# Fitting a minibinder to a site of helices and loop

The site on this bacterial NADPH-dependent FMN reductase-like domain-containing protein posed a mixed chemical problem. Its helices set nonpolar side chains beside charged ones, while a neighboring loop offered mostly small side chains and exposed backbone. A binder had to cover nonpolar surface without stranding polar groups away from water.

Target sequence: MKYLIISSGLRKQGNSWAMASLCCKRFQESGEEAELLALSDHEMPYCDGKTYVDHPTTQLFRDKVGAVQGIILATPVYNFDANSAAKNFIEITGQVWENKVVGFLCAAGGDKSYMSIMALANSLMLDFRCVIIPRFVYASSSAFSNGAVTDATVVDRIYELSDELVRFTTSLNSS

Starting binder, 72 residues: SEEERLRKAAEKLIEEAKKSDLDPEDKSAMFVLGNLIIKNAGNLKKALEYIKKYGSYSKIAQELYEAILKKN

Here is the predicted structure of the unmutated complex.
Amino acid sequence: MKYLIISSGLRKQGNSWAMASLCCKRFQESGEEAELLALSDHEMPYCDGKTYVDHPTTQLFRDKVGAVQGIILATPVYNFDANSAAKNFIEITGQVWENKVVGFLCAAGGDKSYMSIMALANSLMLDFRCVIIPRFVYASSSAFSNGAVTDATVVDRIYELSDELVRFTTSLNSS
Amino acid sequence: SEEERLRKAAEKLIEEAKKSDLDPEDKSAMFVLGNLIIKNAGNLKKALEYIKKYGSYSKIAQELYEAILKKN
């Protein structure tokens, strides 16, 4: 099984990136084939109905999503939702999300955002029949320092999500 | 006291993490370990359990753990 960890934060080395980096390293140390994709490293076209299809970044992203069975989306939470880059990434990659097993890591400013990713989770389920791991990891800004997760409970929950993702992905994709 | 020495070593670990160019996962191990040791400094058994759990991700944490034990 192959895994893709997507960091949708557009600031270099932000809090959602810190969660994604820790998660990706955990997958690799557990012997899983995993790659970290930071959207901040790429210039993504908007989903404009036409020209985005020819953009080389669109094809690169479609290839990366298409090649894996399990996906972690790590996103900053703005306005009780994922950031706009996460939504646009899904829009331009489209159908390659079909049947993926998906988990979420959320970096929020405070405790009030704990259910904010549900709109995106619903879209992935309904449009692409993704299996959503029902253990979303939320971390407030107090759980971070200097580009790193500092809270043991958040680290433990990232590890639990990683283990569940492997378990679900392996079970659903076994021949 | 041994509690005081352990707390000071953990504070040093945290300060080294803040200044380091380590990968985020190694930084996280140093921060988590330091914070848990400070929180549990009066309980050496718990502190050592956390070092075993998190110290394997960072050579700096392992070296500090060894140094703490040598200064008993």

All structures and outcomes were computed, not measured by experiment. Each variant was built from and compared with the parent, meaning the best design so far. Residues belong to the binder unless identified as the target's.

## Variant 1

Phe31 to Ala and Asn35 to Phe altered helix 2. Phe31 had rested against target Ser145, Asn146, Ala148 and Thr150, while Asn35 hydrogen-bonded to the backbone of target Thr150. The mutations yielded a far looser predicted binder. No reliable binding arrangement emerged, plausibly because alanine covered little of the loop and phenylalanine could not supply the hydrogen bond.

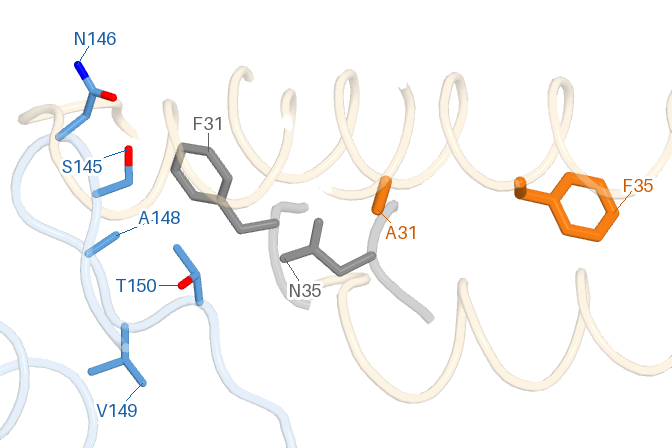
Phe31 to Ala and Asn35 to Phe on the parent's pose, with old side chains gray, new ones orange and target residues, including Asn146 and Thr150, blue. Each close-up shows one of several predicted models, with close polar atoms joined by dashes; the text counts only contacts that most of the models share.

## Variant 2

Lys18 to Glu and Phe31 to Leu replaced two residues that had touched target Asn146. Introducing them was predicted to lower binding sharply. The binder could not be placed with confidence. Leucine may have been a poor substitute for the flat ring, though the charge reversal could also have mattered.

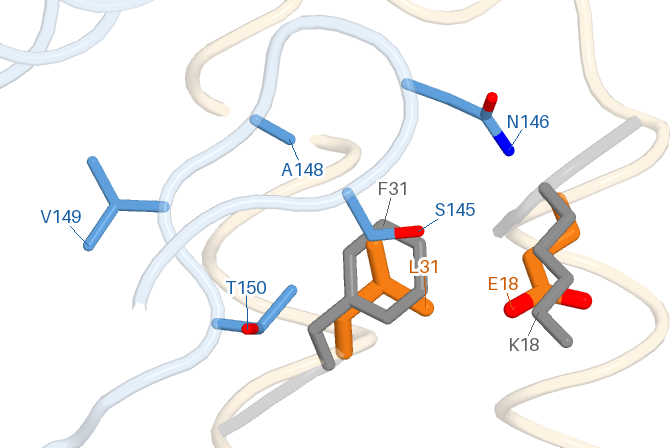
Phe31 to Leu and Lys18 to Glu near target Ser145, Asn146, Ala148 and Thr150.

## Variant 3

Glu25 to Trp came with Ser28 to Tyr. Glu25 had lain against target Leu22 and Lys25, and Ser28 had hydrogen-bonded to the backbone of target Val149. Binding was expected to fall far below the parent's. No dependable complex was found, suggesting that the helix sat too close to the target for both large rings.

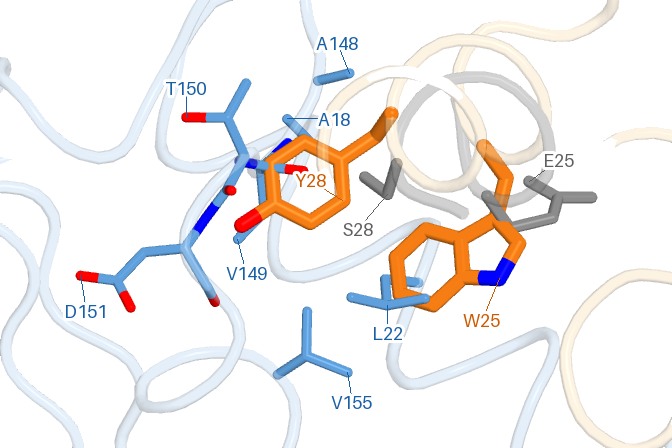
Ser28 to Tyr and Glu25 to Trp on the parent's pose, near target Ala18, Leu22 and Val149.

## Variant 4

Leu22 to Phe changed a binder loop residue with no stable target contact, and Leu36 to Glu changed one that had touched target Ala152. The pair yielded a far tighter modelled binder, which became the parent.

Glu36 still touched target Ala152, and Phe22 found no lasting partner. Elsewhere, Tyr57 gained packing against target Val155 and a hydrogen bond to target Asp156, while Phe31 left target Ser145. The benefit may have come indirectly, through better seating of helix 3, and neither mutation could be credited alone.

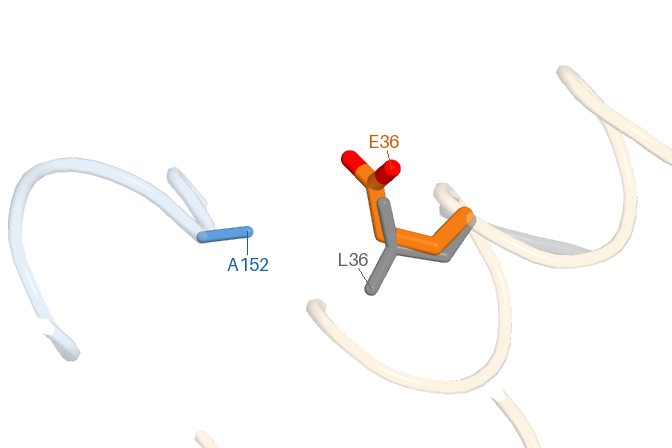
Leu36 to Glu beside target Ala152.

## Variant 5

Lys12 to Glu changed a helix 1 residue outside the interface, and Ser58 to Trp changed a loop residue that had grazed target Lys25. Introducing them lowered predicted binding. Neither new residue engaged the target. Pro24 and Tyr54 gained packing, but Asp26 lost its salt bridge to target Lys25, and Glu36 and Tyr54 left target Ala152. The bulky tryptophan may have shifted the binder.

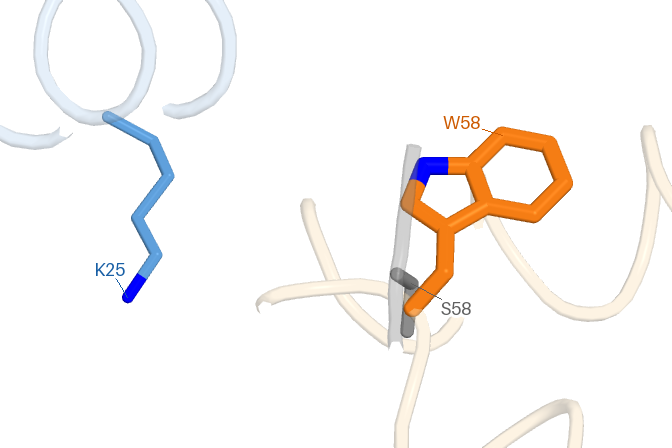
Ser58 to Trp near target Lys25.

## Variant 6

Ala29 to Ile was paired with Ser58 to Trp. Ala29 had made no consistent contact, and Ser58 had only brushed target Lys25. Binding was expected to decrease greatly. Ile29 reached target Leu22, while Trp58 had no partner. Despite some other new packing, Lys27, Tyr54 and Tyr57 lost contact with target Ala148, Ala152 and Val155, respectively. Tryptophan, shared with variant 5, was a plausible but unproven cause.

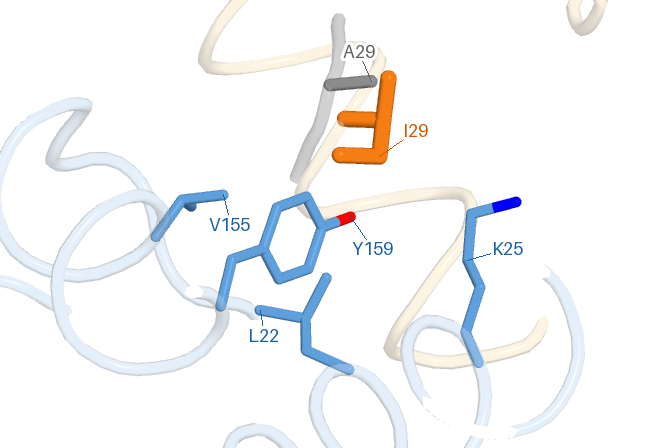
Ala29 to Ile near target Leu22, Lys25, Val155 and Tyr159.

## Variant 7

Lys18 to Ile and Lys27 to Met removed two positive charges. Lys18 had touched target Asn146, while Lys27 hydrogen-bonded to that residue's backbone and leaned on target Ala148. The result was a much looser predicted binder, with no trustworthy placement. Methionine's side chain cannot donate a hydrogen bond, which may have contributed.

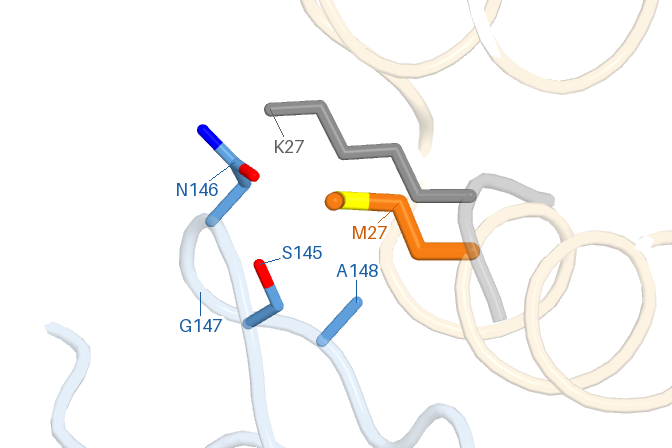
Lys27 to Met on the parent's pose, beside target Ser145 through Ala148.

## Variant 8

Lys18 to Leu and Lys27 to Arg changed the same partners of target Asn146 and Ala148. Introducing them lowered computed binding steeply, and the binder's position was again uncertain. Since arginine retained charge and hydrogen-bond donors, the trouble may have been its larger head group or the loss of Lys18, shared with variants 2 and 7.

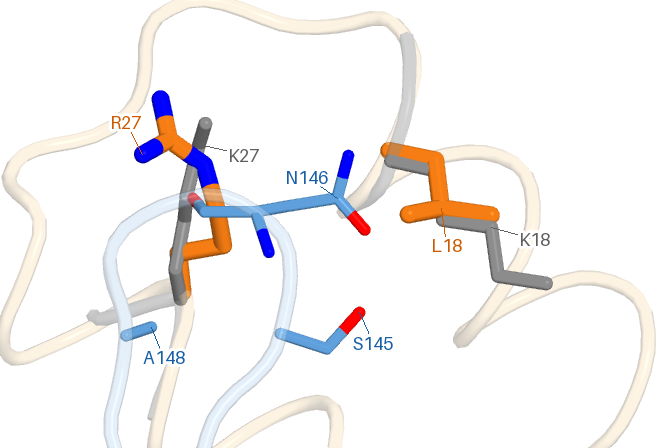
Lys27 to Arg and Lys18 to Leu on the parent's pose, near target Ser145, Asn146 and Ala148.

## Variant 9

Asp26 to Ala and Lys53 to Thr replaced residues that had formed salt bridges with target Lys25 and Asp156, respectively. Binding was expected to decrease relative to the parent. Neither replacement held a contact, and other losses included the hydrogen bond from Tyr54 to target Asp156. The charge pairs had probably helped align the binder across both target helices.

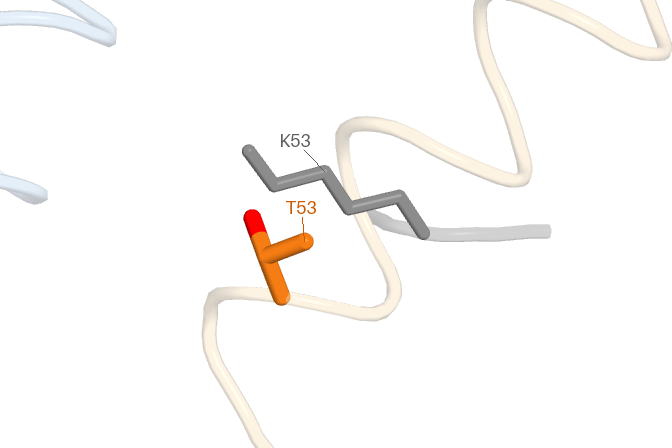
Lys53 to Thr, with the parent laid onto the variant's pose.

## Variant 10

Ala29 to Ile in helix 2 and Ile60 to Val in helix 4 changed residues without persistent target contacts. They yielded a tighter predicted binder, which became the parent.

Ile29 packed against target Leu22, while Val60 stayed off the interface. Tyr54 added packing against target Asp156, although Lys27 lost its backbone hydrogen bond in this model. Covering a nonpolar target residue plausibly helped, but Ile29 had made the same contact in variant 6, so the accompanying mutation evidently mattered.

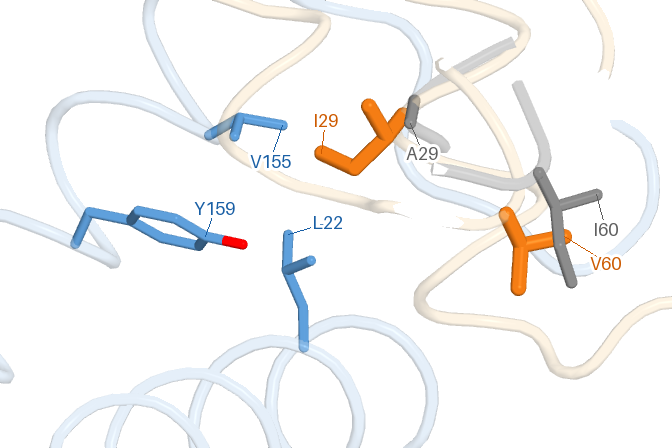
Ala29 to Ile and Ile60 to Val, with target Leu22, Val155 and Tyr159.

## Variant 11

Lys12 to Glu and Tyr50 to Lys changed positions in helices 1 and 3, neither in steady touch with the target. Binding was expected to increase, and this variant became the parent. Neither new residue engaged the target, so contacts did not explain the gain. Glu12 had also appeared in variant 5, adding to the suspicion of Trp58 there.

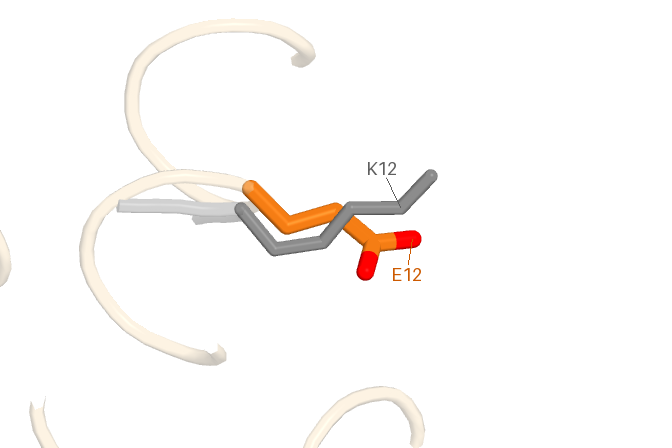
Lys12 to Glu, with no target residue close enough to show.

## Variant 12

Glu25 to Asp came with Tyr54 to Thr. Glu25 had lain along target Ser21, Leu22 and Lys25, while Tyr54 touched target Ala152 and Asp156 and hydrogen-bonded to the latter. The pair yielded a far looser computed binder that could not be reliably positioned. Aspartate kept the charge and threonine kept a hydroxyl, but either may have lacked the reach.

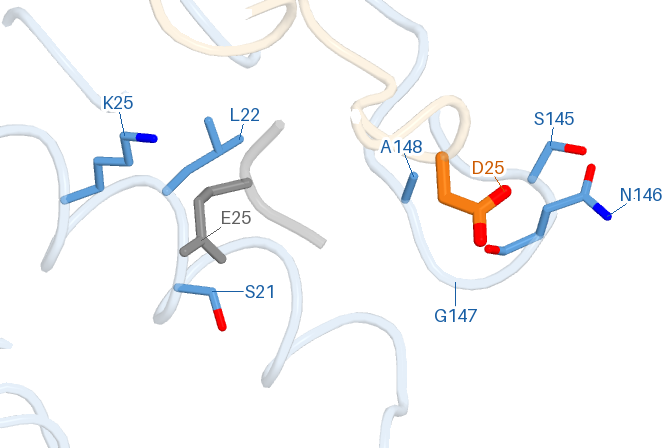
Glu25 to Asp on the parent's pose, with target Ser21, Leu22 and Lys25.

## Variant 13

Lys27 to Arg was paired with Lys53 to Met. In this parent, Lys27 had again hydrogen-bonded to target Asn146's backbone and touched target Ala148, and Lys53 had bridged to target Asp156. Introducing the mutations lowered predicted binding.

Arg27 preserved lysine's contacts, but Met53 only skimmed target Asp156. Tyr57 lost its hydrogen bond to that aspartate, and Phe31 left target Asn146. The missing salt bridge seemed the likeliest cause.

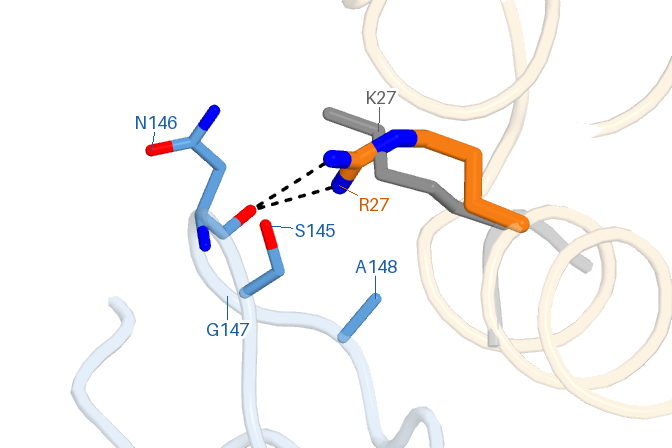
Lys27 to Arg beside target Ser145 through Ala148.

## Variant 14

Lys53 to Leu and Tyr54 to Ala replaced a salt-bridge partner and a hydrogen-bond donor of target Asp156. Binding was expected to drop far below the parent's. Neither new side chain kept a steady contact, probably because neither could satisfy a carboxylate, and alanine also lacked the ring that had covered target Ala152.

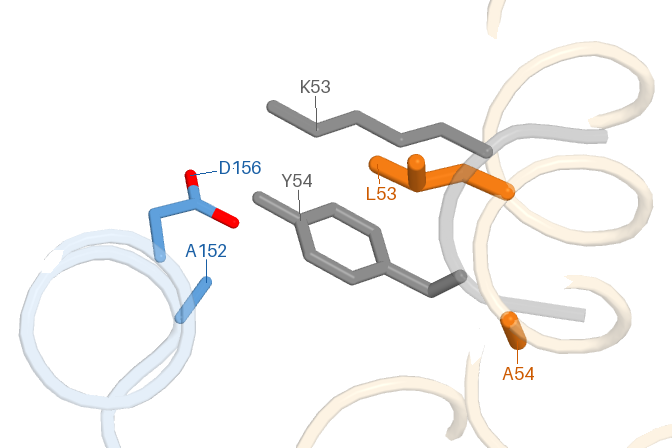
Tyr54 to Ala and Lys53 to Leu near target Ala152 and Asp156.

## Variant 15

Asp26 to Ala accompanied Tyr54 to Leu. Asp26 had paired with target Lys25, and Tyr54 had engaged target Ala152 and Asp156. The mutations yielded a much looser modelled binder.

Leu54 packed against target Val155, Asp156 and Tyr159, while Ala26 had no partner. Tyr57 lost its hydrogen bond, and Ile29 left target Leu22. Nonpolar packing apparently could not make up for the lost polar interactions.

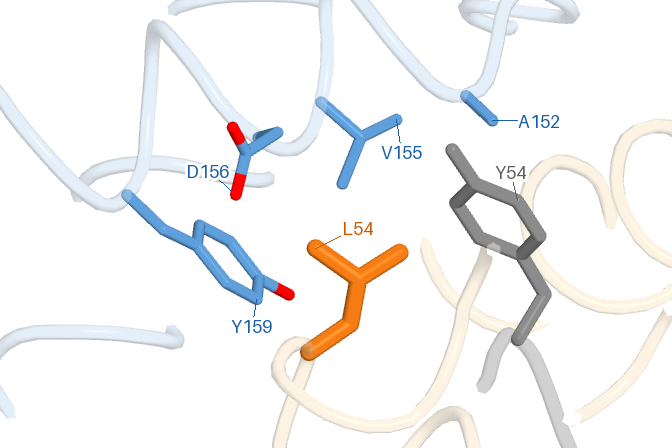
Tyr54 to Leu near target Ala152, Val155, Asp156 and Tyr159, with the parent laid onto the variant's pose.

## Variant 16

Glu25 to Gln neutralized the residue lying along target Ser21, Leu22 and Lys25, and Lys50 to Tyr restored the original residue at a noncontacting position. Introducing them was predicted to lower binding. Gln25 kept target Leu22 and Lys25 but lost Ser21, Tyr50 made no stable contact, and Pro24 reached target Trp17. Weaker attraction to target Lys25 may have contributed, as may undoing part of variant 11.

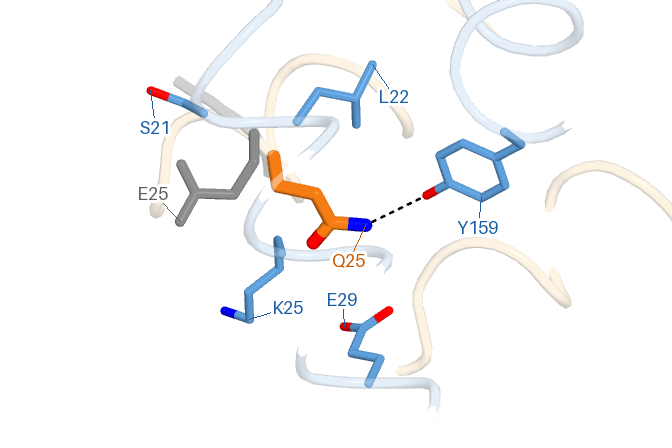
Glu25 to Gln near target Ser21, Leu22 and Lys25.

## What the predictions favored

Variant 11 was the best design, predicted to bind far better than the start. It carried Lys12 to Glu, Leu22 to Phe, Ala29 to Ile, Leu36 to Glu, Tyr50 to Lys and Ile60 to Val.

Final sequence: SEEERLRKAAEELIEEAKKSDFDPEDKSIMFVLGNEIIKNAGNLKKALEKIKKYGSYSKVAQELYEAILKKN

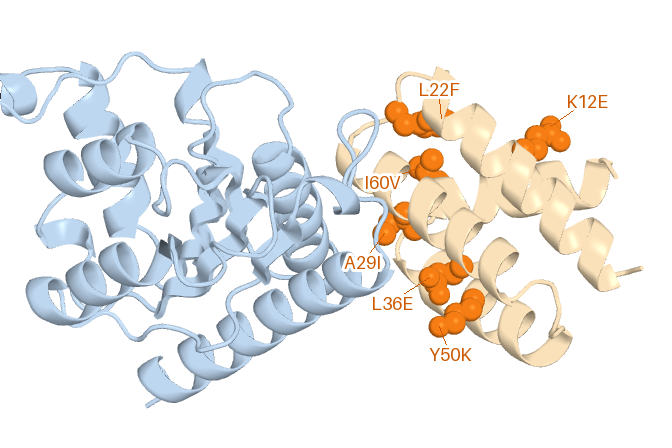
The final complex, with the target pale blue, the binder pale orange and mutated side chains as orange spheres.

Because mutations came in pairs, preferences at single positions remained inferences. Along the target's loop, the predictions favored an aromatic Phe31 and backbone hydrogen bonds from Lys27, a small Ser28 and Asn35, with Val32 and Glu36 against target Ala152. Helix 2 also supplied a long acidic Glu25 and a bridging Asp26 for target Lys25, and a nonpolar Ile29 for target Leu22. On helix 3, the favored arrangement surrounded target Asp156 with a positive Lys53 and the hydroxyls of Tyr54 and Tyr57.

The predictions argued against large rings at binder positions 25, 28, 35 and 58, replacing Lys18, shrinking Phe31 or Tyr54, and neutralizing the partners of target Lys25 and Asp156.